The target is a DUF2019 domain-containing protein from Cystobacterineae, and the sequence used may be a single domain of it. Its site is a largely helical surface with adjoining loops and the C-terminal tail, and the binder is a 118-residue nanobody.

Target sequence: MIARKFQKATSEELVEEYARAAVDYERALNAADSRTANRAQDRLTEAYRELRNRAAASMLLPLLQSEDEIIRSFVATHALEFAPEHGEPVLLWLAGRPGPHRTPAKYALKAWREGTLKFP

Starting nanobody: EVQLVESGGRLVRTGGSLRLSCAASGSTSSIMFVGWFRQAPGKEREVVALITLPYGYTWHADFVKGRFTISRDNAKNTVYLQMNSLKPEDTAVYYCAAFDVEEALLYWGQGTQVTVSS

In silico complex, binder last:
């Protein structure tokens, strides 16, 4: 269902959905609504898959400069697949600071360096 | 995908003890770690303790060290948080979460409320 909907969206619309899903994820976590947060991650993942299928994942790179750290966190993680020279520094920065993005960044980097991280 | 269900949260008095359970179902073979996180009203979700898989190395945040212990049942897909010497500051919704290396995502359970009264 979601995958068919995203196949019809423009790549620009997919980038917008990716960013929106990341913000929705954070809002859901702050509202203690983990079901909605997990669904927002699914939406974000499907947008990434479709962008990658179009060879358009690089359109996410400007989001590494987002003021929203949750957007930066997701993009930096996915960028380990398509542009690791851009993703790794952002994840290192997130892993070195306190806050909700530290643990995911640390363990994504660890799995990636060990060769066990895969992408959706 | 992995699904996580927390249980065991309730009201306890200061100094009391409580054990939380996190039951995992679905595909668990790609889980790198399971962790307990907590979120008090108006605060950010924070990591409490982690246990890695399959070898079971543990980590605990300094603010719970000596009081809380993460563990798992090797025969079950269940991770526990033993909480001793509880303080009112420990009042929060406690979530378990699993990091799936095949999705590069952290999946969350729905949470269980722990309330510590003075």
């Amino acid at each position: 269902m979601i995958a068919r909907k995203f196949q019809k969206a423009t790549s620009e619309e997919l980038v917008e959905e990716y960013a929106r899903a990341a913000v929705d994820y954070e809002r859901a976590l702050n509202a203690a609504d983990s079901r909605t947060a997990n669904r927002a991650q699914d939406r974000l993942t499907e947008a990434y898959r479709e962008l990658r299928n179009r060879a358009a994942a690089s359109m996410l790179l400007p989001l590494l400069q987002s003021e929203d750290e949750i957007i930066r966190s997701f993009v930096a993680t996915h960028a380990l697949e398509f542009a690791p020279e851009h993703g790794e520094p952002v994840l290192l920065w997130l892993a070195g600071r306190p806050g909700p993005h530290r643990t995911p960044a640390k363990y994504a980097l660890k799995a990636w360096r060990e060769g066990t991280l895969k992408f959706p | 995908e992995v699904q996580l269900v927390e249980s065991g949260g309730r009201l306890v008095r200061t100094g009391g003890s409580l054990r939380l359970s996190c039951a995992a179902s679905g595909s668990t073979s790609s889980i790198m770690f399971v962790g307990w996180f907590r979120q008090a009203p108006g605060k950010e979700r924070e990591v409490v303790a982690l246990i890695t898989l399959p070898y079971g190395y543990t980590w605990h945040a300094d603010f719970v060290k000596g009081r809380f212990t993460i563990s798992r049942d090797n025969a079950k897909n269940t991770v526990y948080l033993q909480m001793n010497s509880l303080k009112p500051e420990d009042t929060a919704v406690y979530y378990c979460a699993a990091f799936d290396v095949e999705e590069a995502l952290l999946y969350w359970g729905q949470g269980t409320q722990v309330t510590v009264s003075s």

Residues are numbered sequentially along each chain, without an antibody numbering scheme. All structures and effects on binding are computed rather than measured.

The first variant changes L to E at position 50 and Y to E at 55 in CDR2, and Y to L at 107 in CDR3. It ranks far better than the start and becomes the current lead. Where leucine lies against target T103 and Y107, E50 hydrogen-bonds to both and forms a salt bridge with target K106. A carboxylate plausibly suits these hydroxyls and the nearby positive charge. The other two positions make little or no contact here, although their contributions are not isolated.

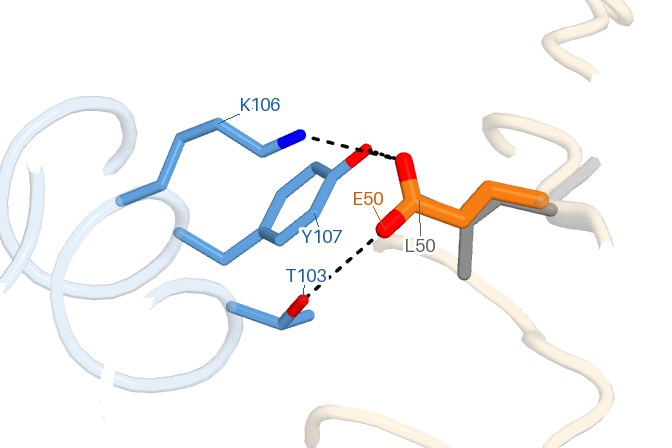
L to E at position 50 beside target T103, K106 and Y107, with the old side chain gray, the new one orange and target residues blue. These views use one predicted model apiece and draw its polar contacts as dashes; the text counts only contacts that most of the models share.

Changing P to E at position 54, W to L at 59, L to S at 105 and L back to Y at 107 is predicted to improve binding, and all four are carried forward. In CDR3, the restored tyrosine rests against target N38, which leucine only grazes, and serine preserves the contact with target Q41. The two CDR2 positions hardly engage the target, and binder E50 loses its hydrogen bond to target T103, so the source of the gain is unclear.

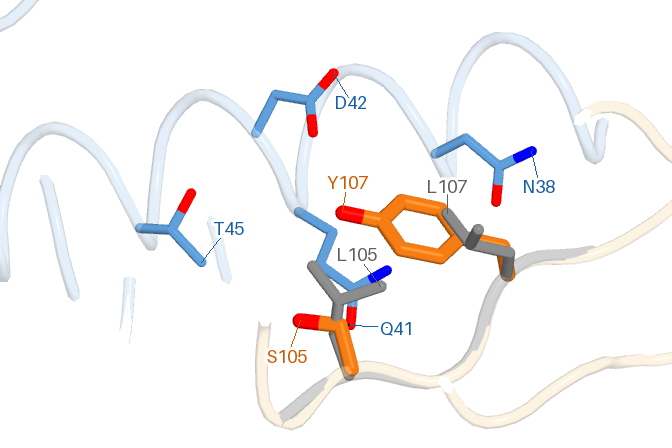
L to S at position 105 and L to Y at 107, with target N38, Q41, D42 and T45.

A variant with L to E at position 59, V to Y at 101, A to K at 104 and L to D at 106 ranks far worse. No reliable complex emerges. In the current lead, V101 and A104 contact target L117, and L106 contacts target Y107, so added charge or bulk may disrupt this nonpolar CDR3 packing.

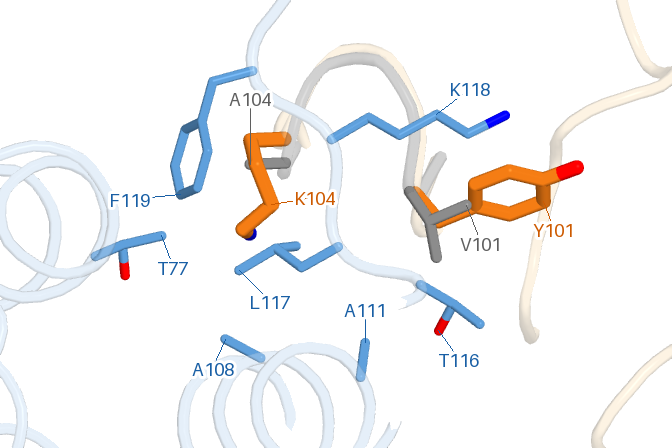
A to K at position 104 and V to Y at 101, with target A111, L117, K118 and F119.

Together, E to D at position 102, A to V at 104 and L to Y at 106 are predicted to impair binding severely. Aspartate gains a salt bridge with target K118, and valine adds contacts with target T77 and F119. Tyrosine keeps the backbone hydrogen bond to target Q41 but loses leucine's packing against target Y107, a loss that may outweigh those additions.

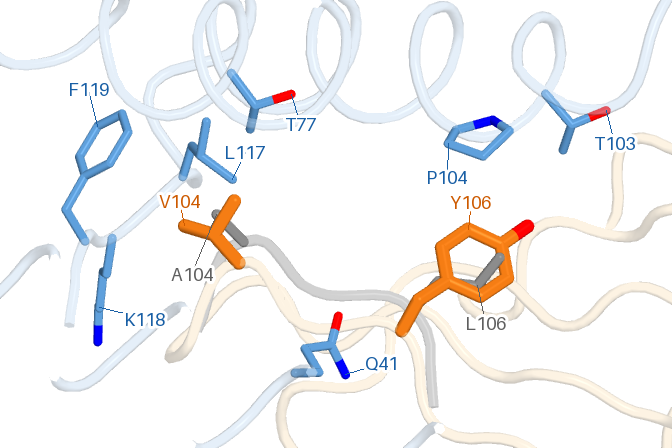
A to V at position 104 and L to Y at 106, with target Q41, T77, L117 and F119.

With E to L at position 50, V to L at 101 and S to E at 105, the design ranks worse. Binder L50 still touches target Y107 but cannot hydrogen-bond to it or pair with target K106. Binder L101 keeps its backbone bond to target K118 while shifting from target A111 and L117 to T116, and binder E105 adds a contact with target F74. Any of these changes could contribute.

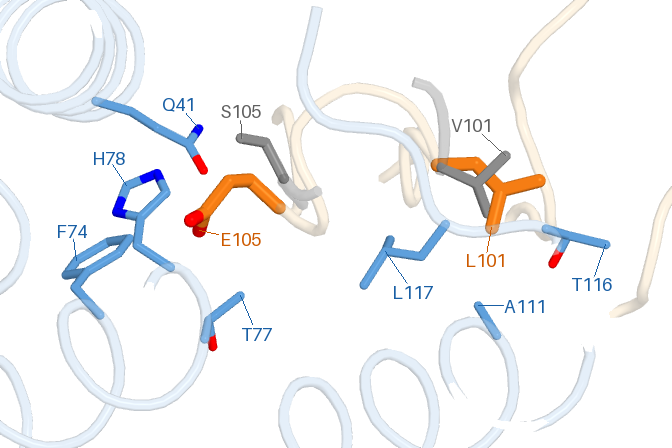
V to L at position 101 and S to E at 105, with target Q41, F74, T116 and L117.

The single substitution of T to N at position 52 is predicted to boost binding and joins the current lead. Both side chains only brush target K110, so this CDR2 contact does not explain the gain. The effect may be indirect, as binder M32 now packs against target A111.

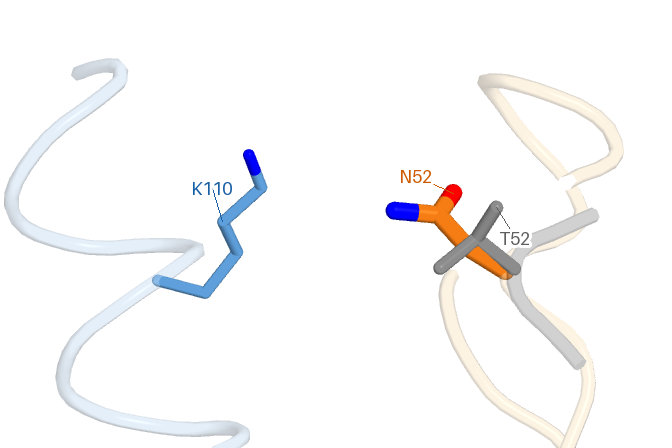
T to N at position 52, with target K110.

Changing E to W at position 50 alone ranks far worse. Tryptophan still lies against target Y107, but the hydrogen bond to that residue and the salt bridge with target K106 disappear, as does the contact of binder F37 with target T103. Aromatic bulk appears to be a poor replacement for glutamate's polar interactions.

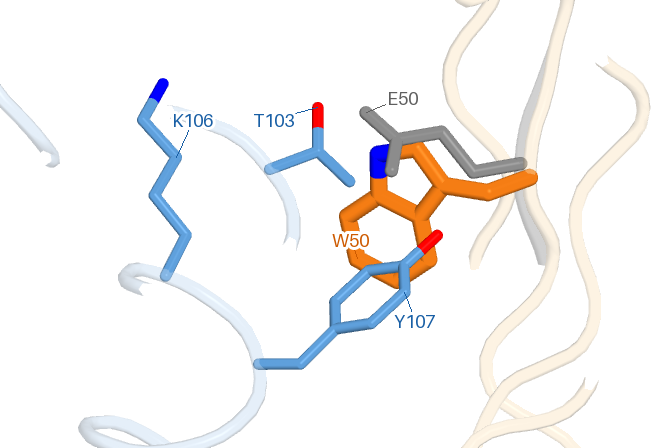
E to W at position 50, with target T103, K106 and Y107.

The next variant combines F to V at position 33, E to L at 50, E to D at 102 and A to D at 104, and is predicted to diminish binding sharply. It cannot be placed on the target with confidence. Judging from the current lead, it withdraws an aromatic ring from contact with target Y107 and K110, deprives target K106 of its partner, and puts a charge beside the hydrophobic target residues L117 and F119.

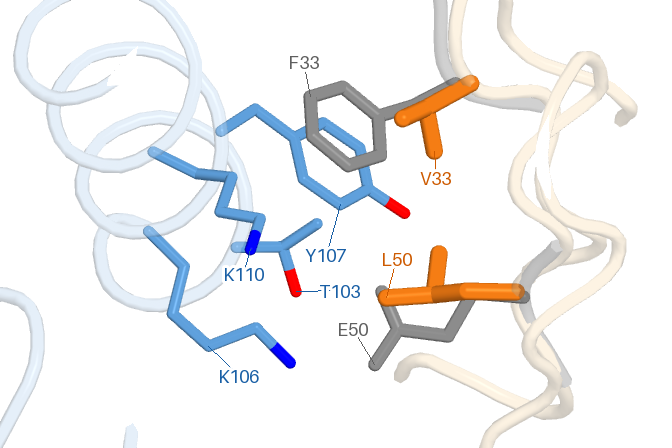
E to L at position 50 and F to V at 33, laid onto the current lead's pose, with target T103, K106, Y107 and K110.

Substituting F to R at position 33, N to F at 52 and E to Y at 103 ranks far worse. In CDR1, arginine retains phenylalanine's packing partners and forms a salt bridge with target E114, but brings a positive charge near target K110. Binder F52 now presses against target Y107 and K110, and binder Y103 against target P120. Repulsion or crowding may offset these added contacts.

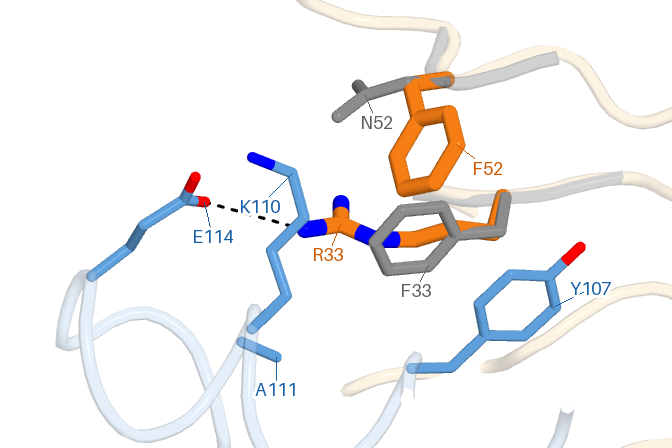
F to R at position 33 and N to F at 52, with target Y107, K110 and E114.

Changing F to S at position 33, V to T at 101 and E to D at 102 leaves predicted binding essentially unchanged, and the current lead is retained. Serine reaches target Y107 but not K110, while threonine keeps the backbone bond to target K118 but leaves L117. Aspartate's salt bridge with target K118, and new packing of binder M32 and Y57 against target K110, may compensate.

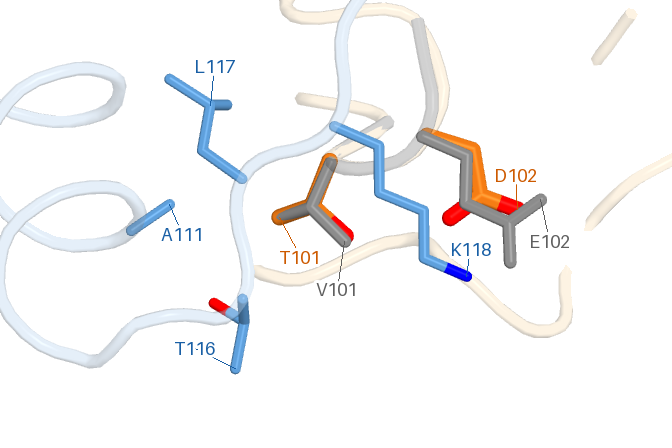
V to T at position 101 and E to D at 102, with target A111, T116, L117 and K118.

On its own, L to M at position 59 ranks about the same and is not kept. Leucine only skims target K106 and methionine has no persistent contact, which suggests that this CDR2 position is peripheral.

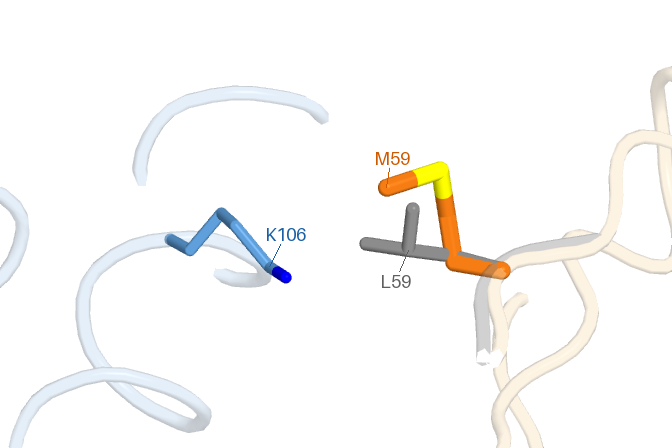
L to M at position 59, with target K106.

The substitution of L to V at position 106 is predicted to impair binding. The backbone bond to target Q41 survives, but the shorter side chain meets target P104 instead of Y107, and binder V101 loses contact with target L117. Since tyrosine at this position also misses target Y107, leucine's particular shape probably matters.

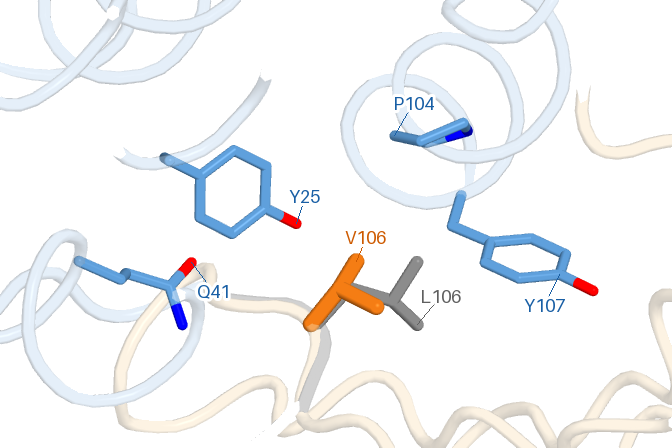
L to V at position 106, with target Y25, Q41, P104 and Y107.

A variant carrying M to N at position 32, E to L at 50 and N to Y at 52 ranks far worse. Asparagine gives up methionine's CDR1 contact with target A111, and tyrosine only grazes target Y107 and K110. Two salt bridges are lost, from binder E50 to target K106 and from binder E55 to target K110, so poorer charge pairing is a likely contributor.

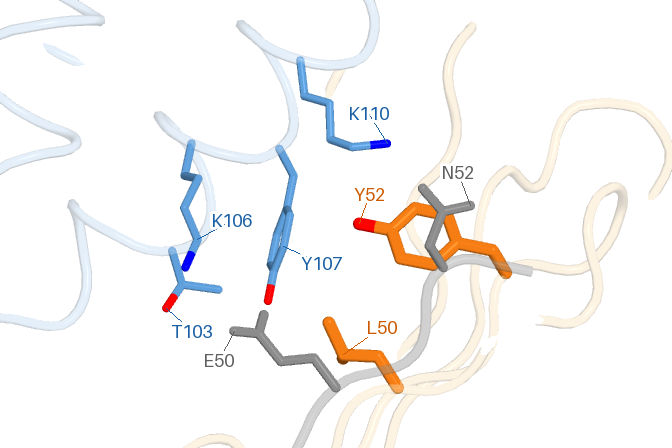
E to L at position 50 and N to Y at 52, with target T103, K106, Y107 and K110.

Combining E to L at position 50, E to R at 55, V to T at 101 and E to D at 102 is predicted to diminish binding greatly. Threonine adds a hydrogen bond to the backbone of target T116, and aspartate pairs with target K118. However, target K106 and K110 again lose their acidic partners. Both CDR3 substitutions appear in an earlier neutral variant, making the CDR2 changes the likelier cause.

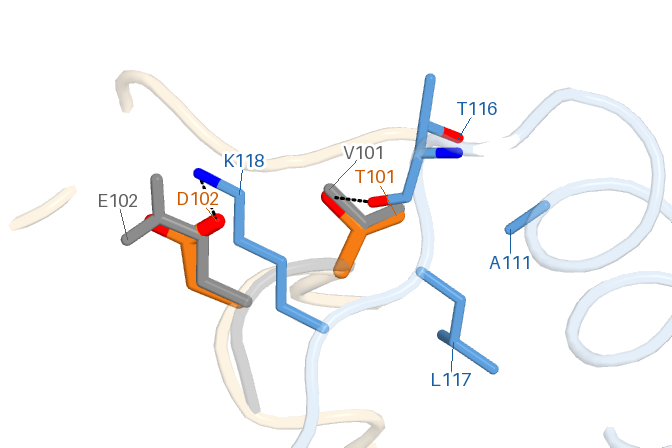
V to T at position 101 and E to D at 102, with target A111, T116, L117 and K118.

With F to A at position 33, V to I at 34, E to S at 103 and S to E at 105, the design ranks worse. Alanine touches target Y107 but no longer K110, while binder positions 34 and 103 remain marginal. Binder E105 hydrogen-bonds to target T45 but approaches the similarly charged target D42. That repulsion and the reduced packing may both count against it.

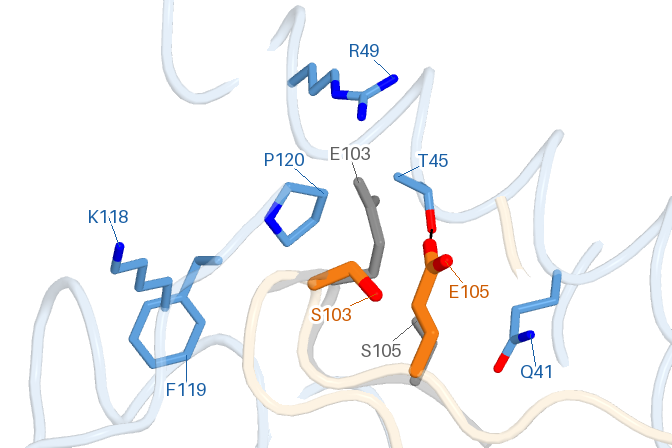
S to E at position 105 and E to S at 103, with target Q41, T45, R49, K118 and P120.

Substituting F to R at position 33, N to S at 52 and S to N at 105 is predicted to impair binding. Binder N105 gains a hydrogen bond to target T45, and arginine again pairs with target E114 while sitting close to the positive K110. Serine makes no lasting contact, and binder M32 leaves target A111. Charge repulsion or the removal of binder N52 could account for the decline.

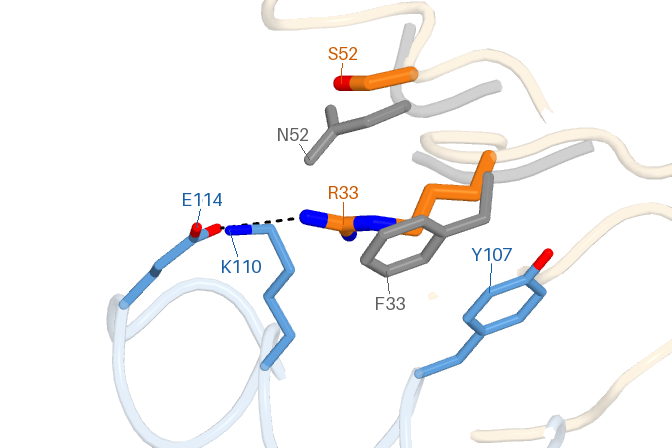
F to R at position 33 and N to S at 52, with target Y107, K110 and E114.

In CDR3, the combination of F to P at position 99, E to Y at 103, A to L at 104 and Y to H at 107 ranks far worse. Proline loses all of phenylalanine's packing against target Y107, A108 and L117, and the nanobody shifts. Binder Y103 takes over that patch, binder L104 moves toward target F74 and T77, and histidine makes only glancing contact. Binder F99 may therefore help hold the loop in place, although its effect is not isolated.

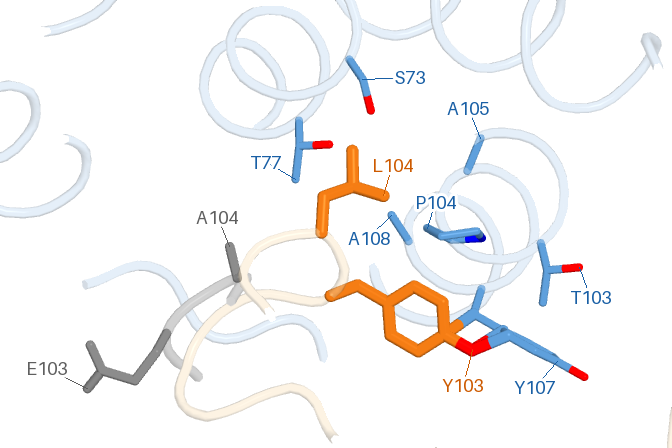
A to L at position 104 and E to Y at 103, with the old binder laid onto the new pose beside target S73, T77, P104, Y107 and A108.

Changing F to A at position 33, E to L at 50 and S to E at 105 is predicted to diminish binding sharply. Alanine retains contact with target Y107, and binder E105 now reaches target Y25, S73 and F74. Leucine rests on target T103 without glutamate's bonds to target K106 and Y107, and binder framework residues F37, Q39 and E44 lose contacts. The new CDR3 interactions apparently cannot make up for these losses.

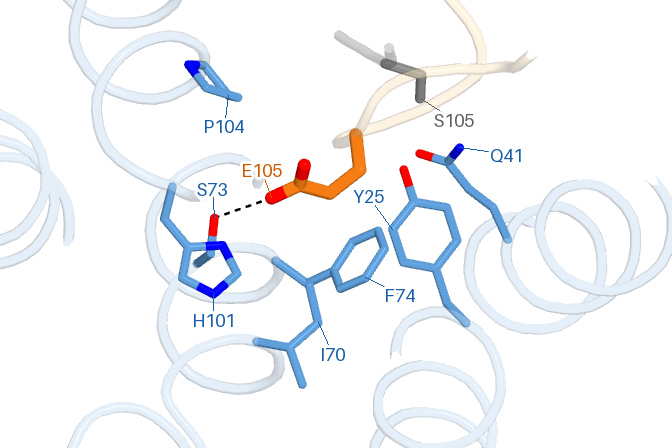
S to E at position 105, with target Y25, Q41, S73 and F74.

The best design overall is the variant that adds T to N at position 52, and it ranks far better than the start with a confidently predicted interface. It differs from the starting nanobody by E50, N52, E54, E55, L59 and S105.

Final nanobody: EVQLVESGGRLVRTGGSLRLSCAASGSTSSIMFVGWFRQAPGKEREVVAEINLEEGYTLHADFVKGRFTISRDNAKNTVYLQMNSLKPEDTAVYYCAAFDVEEASLYWGQGTQVTVSS

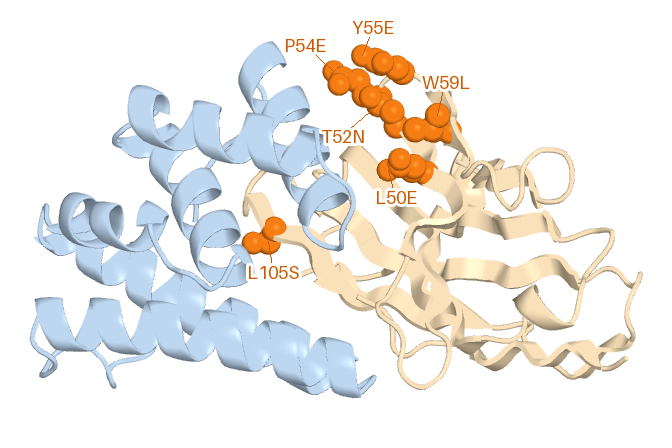
The whole final complex, with the target pale blue, the binder pale orange and the side chains that differ from the start as orange spheres.

The predictions favor a binder that surrounds target Y107 and offers acidic partners to the lysines beside it. The clearest preference is for glutamate at binder position 50, which bonds to target K106 and Y107, and every variant that removes it ranks lower. Binder E55 pairs with target K110, and asparagine is preferred to threonine at binder position 52 for reasons the contacts leave open.

In CDR3, the favored side chains are nonpolar and closely fitted: F99 against target Y107, A108 and L117, V101 and a small A104 against the target's tail, and L106 against target Y107. Binder M32 and F33 add CDR1 packing, although the ring at 33 is dispensable in one combination. Backbone hydrogen bonds to target K118 and Q41, with framework contacts such as binder W108 on target Y25 and L29, complete the interface. The predictions argue against hydrophobic replacements at binder position 50 and valine at 106. More tentatively, because the evidence comes from combined substitutions, they disfavor arginine at 33, aromatic residues at 52, proline at 99, and charge or extra bulk at 104 and 106.